# Designing a minibinder for a DUF3055 domain-containing protein from Nosocomiicoccus

Target: MLKHYLYDDNETPNARYVGFAGDFGRYDLAIIQTSKFFGKSLVLNMQNNTFSIVGTDDLNEPGYIAHALQFSDDQADEVIEFLKDIISPGWFMDY

Starting binder: ETLVQSIKRQAKHMMIREALDVSETFLPVIEQAIAEGNEEPGWTEEDVRELREFIRELKAKLN

This is the structural model for those sequences.
Amino acid sequence: MLKHYLYDDNETPNARYVGFAGDFGRYDLAIIQTSKFFGKSLVLNMQNNTFSIVGTDDLNEPGYIAHALQFSDDQADEVIEFLKDIISPGWFMDY
Amino acid sequence: ETLVQSIKRQAKHMMIREALDVSETFLPVIEQAIAEGNEEPGWTEEDVRELREFIRELKAKLN
Repeated sequence: MLKHYLYDDNETPNARYVGFAGDFGRYDLAIIQTSKFFGKSLVLNMQNNTFSIVGTDDLNEPGYIAHALQFSDDQADEVIEFLKDIISPGWFMDY
Repeated sequence: ETLVQSIKRQAKHMMIREALDVSETFLPVIEQAIAEGNEEPGWTEEDVRELREFIRELKAKLN
């Protein structure tokens, strides 16, 4: 069969399912990494099916996580601290 | 083509490509979770069928 691609970067996404509890609630997240989002991860709030493509800049933007994933400000702070350890260029680049 | 017309056309294509990228990222994840019997997300075969149809629709819009 003939191929017309100069590039074909077809990766299987890496999904991580995490459930944890904090002072302000329980969190159930799916964190999906793929090269398609360059340095960012697709983060799904499994409790309400909201999602966003999240990078380190988004974690530092006031109100972004609370709005995008429908958390209270206090809940978002807990989720942000967790995500900072997950959404790092070093972790992504280990692949 | 005017600049405004170009902006409209390219913005539409960019929105469709982003929706397709998101959809094609979720699909294999959902399929794998169902195949492995992982009930944590609550995904079903109906979700897969609906997402595949949406992907087909998005691809048709890109021509």

All structures and outcomes here are computed predictions, untested by experiment.

## 1. Val22Ala/Phe26His

Both swaps lie in helix 2 of the starting binder, which has no reliable docked position. Are they predicted to strengthen or weaken binding?

Result: Predicted to weaken it. The variant also lacks a reliable position, so contacts offer no explanation. The starting design remains the parent.

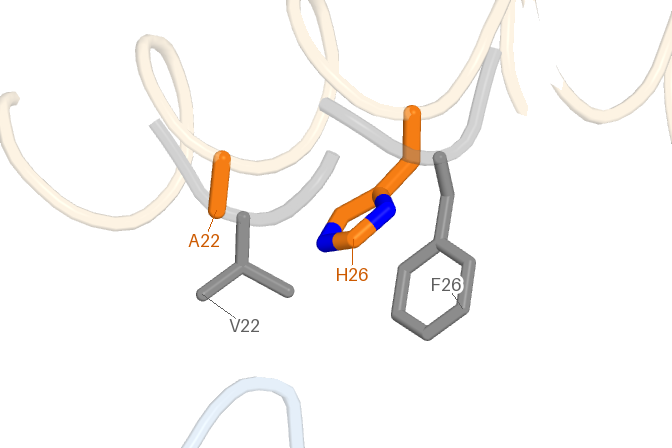
Val22Ala/Phe26His, with the old binder overlaid on the new pose and no target residue near enough to draw; close-ups show old side chains gray, new ones orange and target residues blue. In every panel, a dashed line is a polar contact in that particular model; the text counts only contacts that most of the models share.

## 2. Phe26Met/Pro41Leu

These swaps replace a ring in helix 2 and a loop proline, neither with established contacts. Which bin fits: stronger binder, weaker binder or no change?

Result: Weaker binder, as predicted. Placement stays uncertain, leaving the cause open.

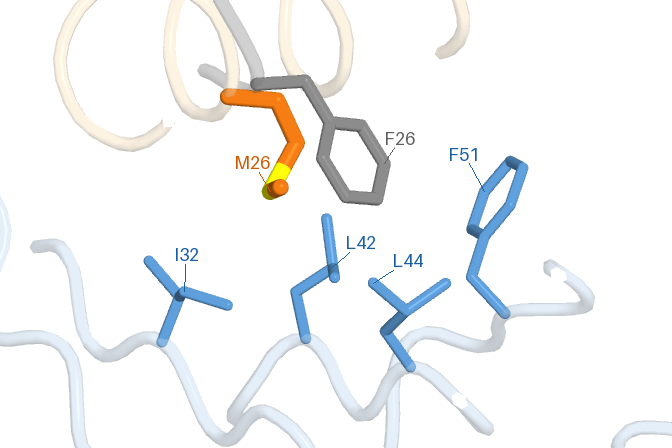
Phe26Met with target Ile32, Leu42, Leu44 and Phe51.

## 3. Glu24Asp/Pro41Ala

One swap shortens an acid in helix 2, and the other removes the same proline. Do they reduce the binder's hold?

Result: Yes, the modelled hold is reduced. Neither parent nor variant docks convincingly, so no lost contact can be blamed.

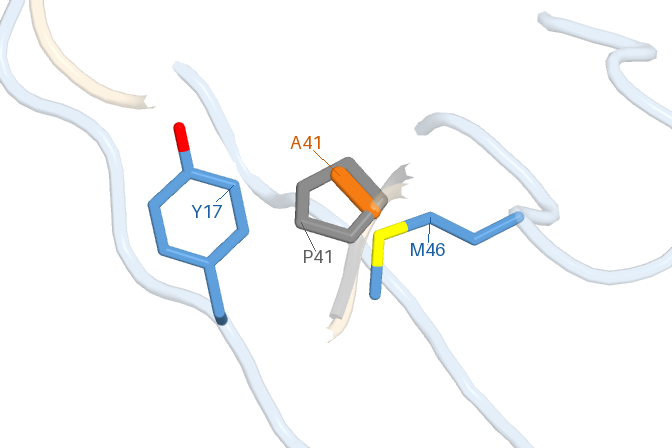
Pro41Ala with target Tyr17 and Met46.

## 4. Thr25Glu/Pro28Phe

Helix 2 of the still unplaced parent gains a charge and an aromatic ring. Does this weaken or strengthen binding?

Result: It weakens predicted binding, again with no dependable interface to interpret.

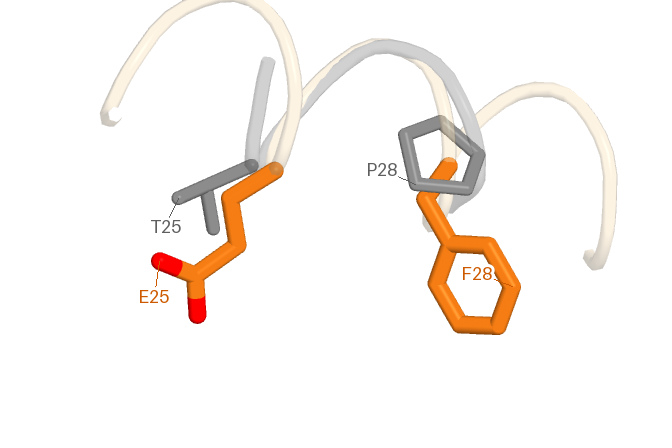
Thr25Glu/Pro28Phe, with the old binder overlaid on the new pose and no target residue near enough to draw.

## 5. Gln10Asn/Trp43Phe

Gln10 in helix 1 and Trp43 in a loop, neither with known partners, both become smaller. What does this do to binding?

Result: It greatly enhances predicted binding, and this variant becomes the parent. The binder now docks convincingly, with Asn10 against target Phe51 and Phe43 grazing target Leu44. Smaller side chains may let it settle onto these strands, though neither swap can be credited alone.

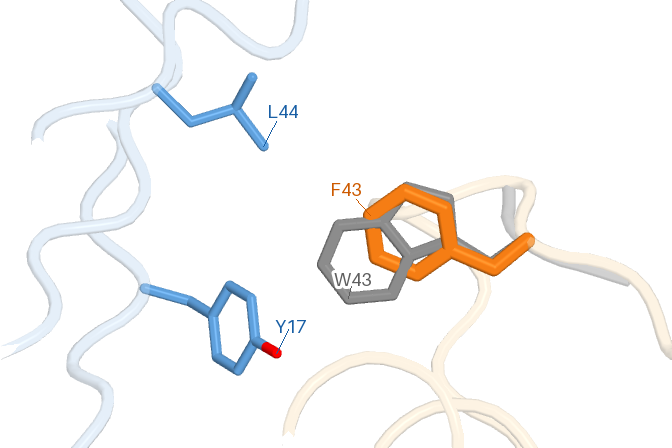
Trp43Phe with target Tyr17 and Leu44.

## 6. Met14Ile/Val22Tyr

The binder's loop residue Met14 rests on target Phe51, and Val22 meets target Phe37 and Phe51. Will these swaps strengthen or weaken binding?

Result: They are predicted to weaken it greatly, and reliable docking is lost. Tyrosine may be too bulky between the two target rings, although Ile14 could also contribute.

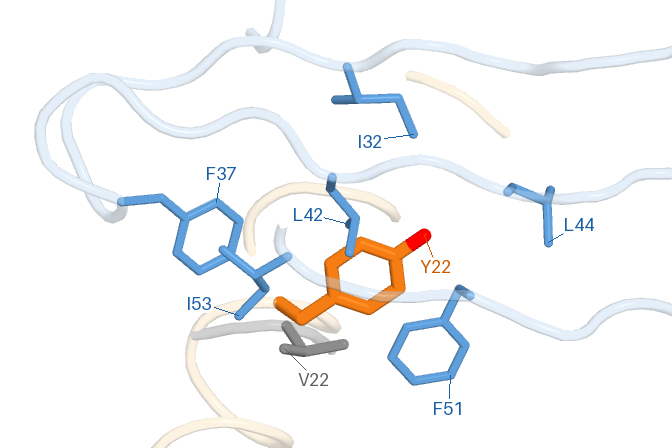
Val22Tyr, overlaid on the parent's pose, with target residues including Phe37, Phe51 and Ile53.

## 7. Asn10Gln/Val22Ile

Binder Asn10 and Val22 both touch target Phe51, and Val22 also touches Phe37. With each one carbon larger, is this a stronger binder, a weaker one or unchanged?

Result: A much weaker predicted binder. Ile22 additionally reaches target Ile53, but Gln10 finds no lasting partner. Binder Glu1 loses its backbone hydrogen bond to target Asn49, and binder Leu3 leaves target Leu44 and Asn49. The longer amide may unseat helix 1.

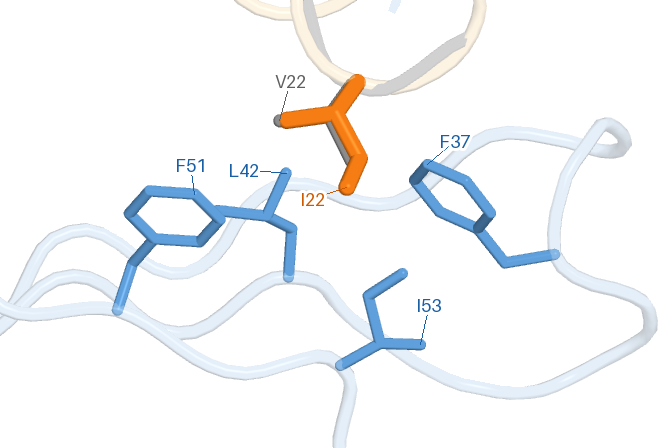
Val22Ile with target Phe37, Leu42, Phe51 and Ile53.

## 8. Val22Ile/Phe26Tyr

Binder Val22 contacts target Phe37 and Phe51, while Phe26 nestles among target Ile32, Leu42, Leu44 and Phe51. Do these swaps loosen the hold?

Result: Yes, the computed hold falls sharply and placement becomes uncertain. A plausible cause is tyrosine's hydroxyl, which would be costly to bury among nonpolar side chains.

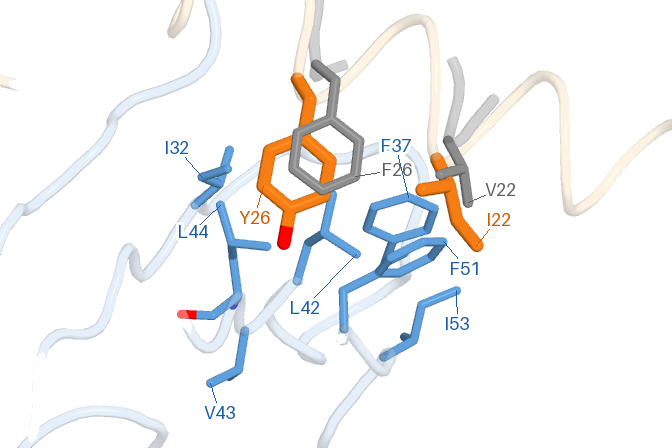
Val22Ile/Phe26Tyr, overlaid on the parent's pose, with target residues including Ile32, Phe37, Leu42, Leu44 and Phe51.

## 9. Pro28Ala/Glu40Tyr

Binder Pro28 leans on target Pro13. In a binder loop, Glu40 forms a salt bridge with target Arg26 but lies near the like-charged target Asp28. Do the swaps weaken or strengthen binding?

Result: They strengthen predicted binding, giving a new parent. Ala28 keeps the Pro13 contact, and Tyr40 lies against target Tyr17 and Met46. Alanine may steady helix 2, and removing the acid may ease repulsion, but the effects cannot be separated.

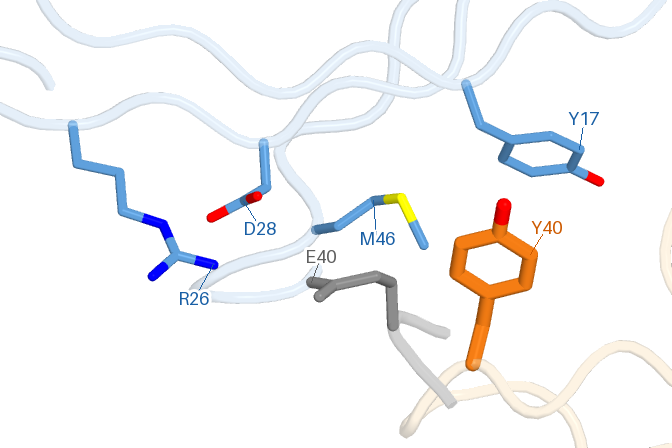
Glu40Tyr with target Tyr17, Arg26, Asp28 and Met46.

## 10. Val22Ile/Tyr40Lys

Binder Val22 sits against target Phe37 and Phe51, and Tyr40 against target Tyr17 and Met46. How do these swaps affect binding?

Result: They enhance predicted binding, and both are carried forward. Ile22 adds target Ile53 to its partners, while Lys40 makes no persistent contact, so the tyrosine appears dispensable. Isoleucine may fill the hydrophobic patch better, which suggests that its companion swaps caused the losses in variants 7 and 8.

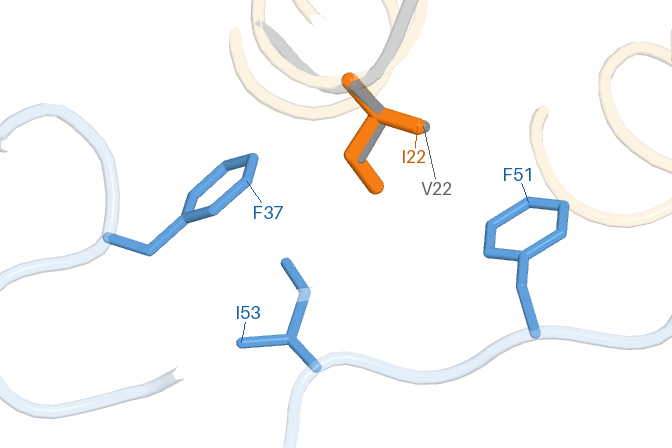
Val22Ile with target Phe37, Phe51 and Ile53.

## 11. Ile22Ser/Gln32Asp

In helix 2, Ile22 contacts target Phe37, Phe51 and Ile53, while Gln32 only brushes target Thr12 and Pro13. Is this variant expected to bind more strongly or more weakly?

Result: Much more weakly, by prediction, with no trustworthy pose. Small, polar serine probably leaves the hydrophobic patch unfilled, though Asp32 may share the blame.

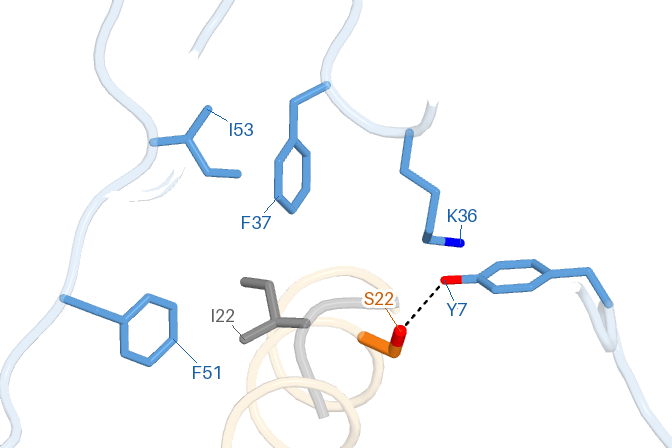
Ile22Ser with target residues including Phe37, Phe51 and Ile53.

## 12. His13Phe/Ile30Met

Neither His13 in helix 1 nor Ile30 in helix 2 consistently touches the target. Where does this variant belong: stronger, weaker or no change?

Result: Essentially no predicted change, so the parent stays. Binder Leu3 gains a contact with target Leu44, but both new side chains remain off the interface, which likely explains the tolerance.

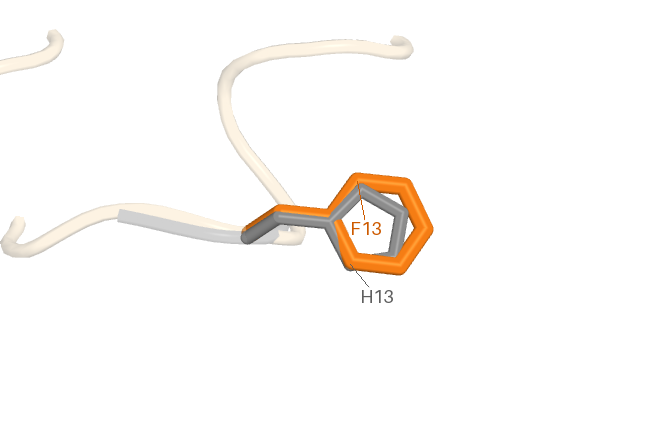
His13Phe, with no target residue near enough to draw.

## 13. Glu24Arg/Phe26Leu

Binder Glu24 forms a salt bridge with target Lys36, and Phe26 contacts target Ile32, Leu42, Leu44 and Phe51. Do these swaps lessen the binder's grip?

Result: Yes, the predicted grip is reduced. Arg24 merely skims Lys36, Leu26 keeps only Leu42, and binder Ser6 no longer rests on target Asn49. Both the reversed charge and the underfilled pocket could matter.

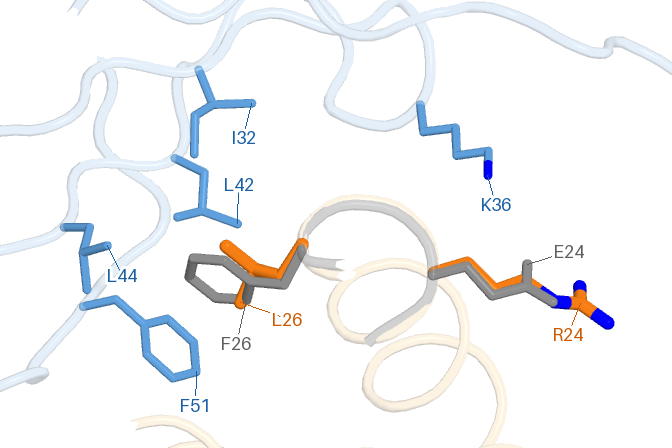
Glu24Arg/Phe26Leu with target Ile32, Lys36, Leu42, Leu44 and Phe51.

## 14. Thr25Trp/Phe26Tyr

Binder Thr25 fits against target Pro13 and Phe37, beside Phe26 in its nonpolar pocket. Does enlarging both weaken or strengthen binding?

Result: It greatly weakens predicted binding, and the pose becomes unreliable. Tryptophan may crowd the target's loops, and Tyr26 again brings a hydroxyl to a greasy site.

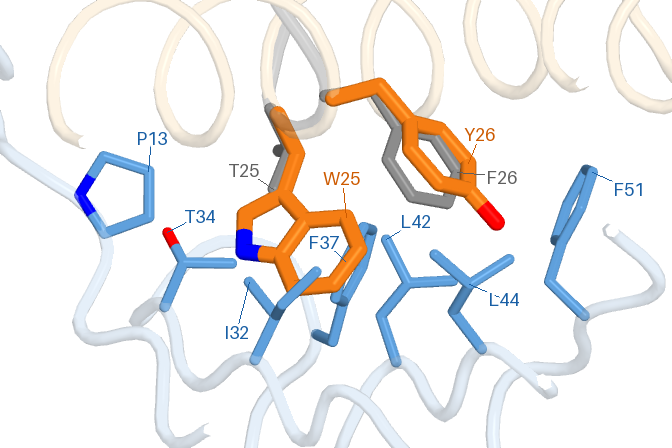
Thr25Trp/Phe26Tyr, overlaid on the parent's pose, with target residues including Pro13, Ile32, Phe37, Leu42 and Phe51.

## 15. Glu1Ile/Ile7Leu

The backbone of binder Glu1 hydrogen-bonds to target Asn49, and Ile7 in helix 1 lies on target Phe51. What happens to binding after these swaps?

Result: Predicted binding is greatly impaired, although both contacts survive. Binder Ile22 and Thr25 gain target Leu42, and binder Lys40 replaces Pro41 against target Tyr17. These shifts do not explain so large a drop.

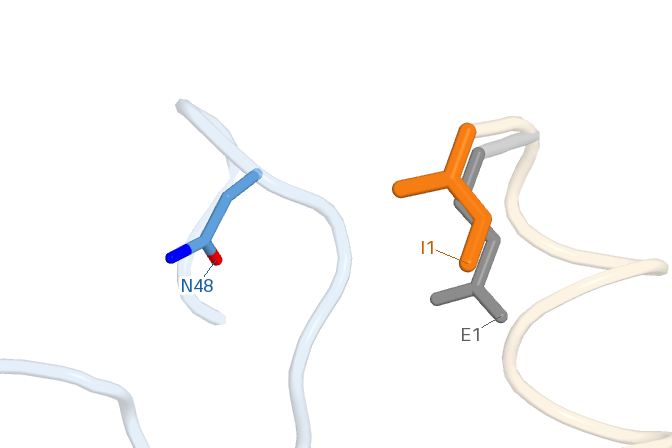
Glu1Ile with target Asn48.

## 16. Thr25Asn/Val29Thr

In helix 2, Thr25 touches target Pro13 and Phe37, and Val29 touches target Pro13, Ala15 and Ile32. Are the swaps predicted to strengthen or weaken binding?

Result: Predicted to weaken it greatly, leaving no dependable pose. Each trades a methyl group for polar atoms, probably a poor match for this nonpolar surface.

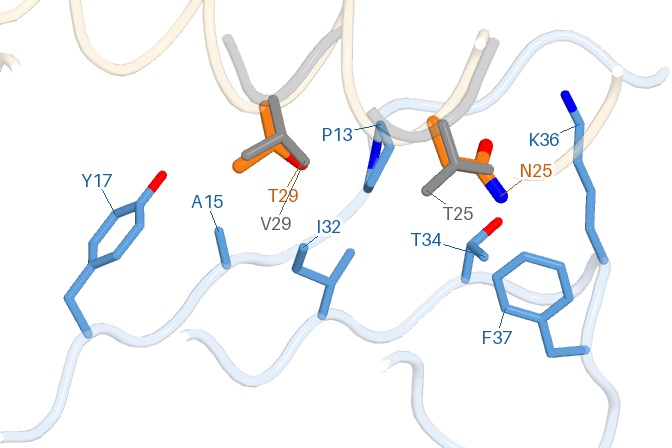
Thr25Asn/Val29Thr, overlaid on the parent's pose, with target residues including Pro13, Ala15, Ile32 and Phe37.

## What this target wants

The best design is variant 10, which carries Gln10Asn/Val22Ile/Pro28Ala/Glu40Lys/Trp43Phe and is predicted to bind far better than the start.

Final binder: ETLVQSIKRNAKHMMIREALDISETFLAVIEQAIAEGNEKPGFTEEDVRELREFIRELKAKLN

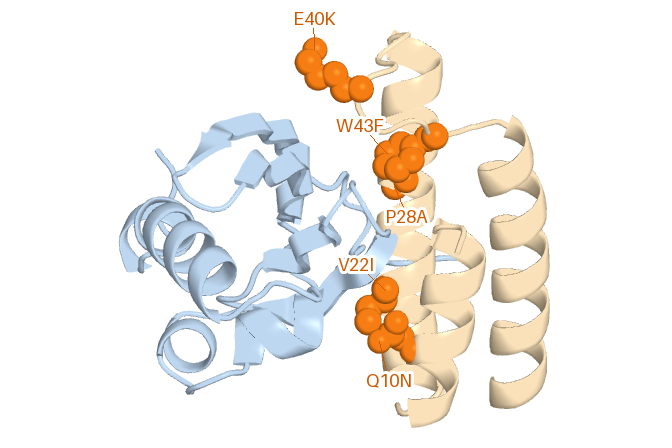
The final complex, with the target pale blue, the binder pale orange and side chains that differ from the start as orange spheres.

The predictions favor a closely fitted, largely hydrophobic face on helix 2. Binder position 22 suits a branched aliphatic residue against target Phe37, Phe51 and Ile53, and position 26 suits phenylalanine among target Ile32, Leu42, Leu44 and Phe51. Compact Thr25, Ala28 and Val29 cover target Pro13, while an acid at binder position 24 complements target Lys36.

On helix 1, the predictions favor Ile7 and the short Asn10 against target Phe51, with binder Glu1 and Ser6 hydrogen-bonding to target Asn49. Binder Pro41 and Phe43 cover target Tyr17, and position 40 appears to do better without an acid.

The predictions disfavor tyrosine or serine at binder position 22, replacing Phe26, lengthening Asn10, reversing the charge at 24, and adding bulk at 25 or polarity at 25 and 29. Because every variant pairs two swaps, these preferences for single positions remain inferences.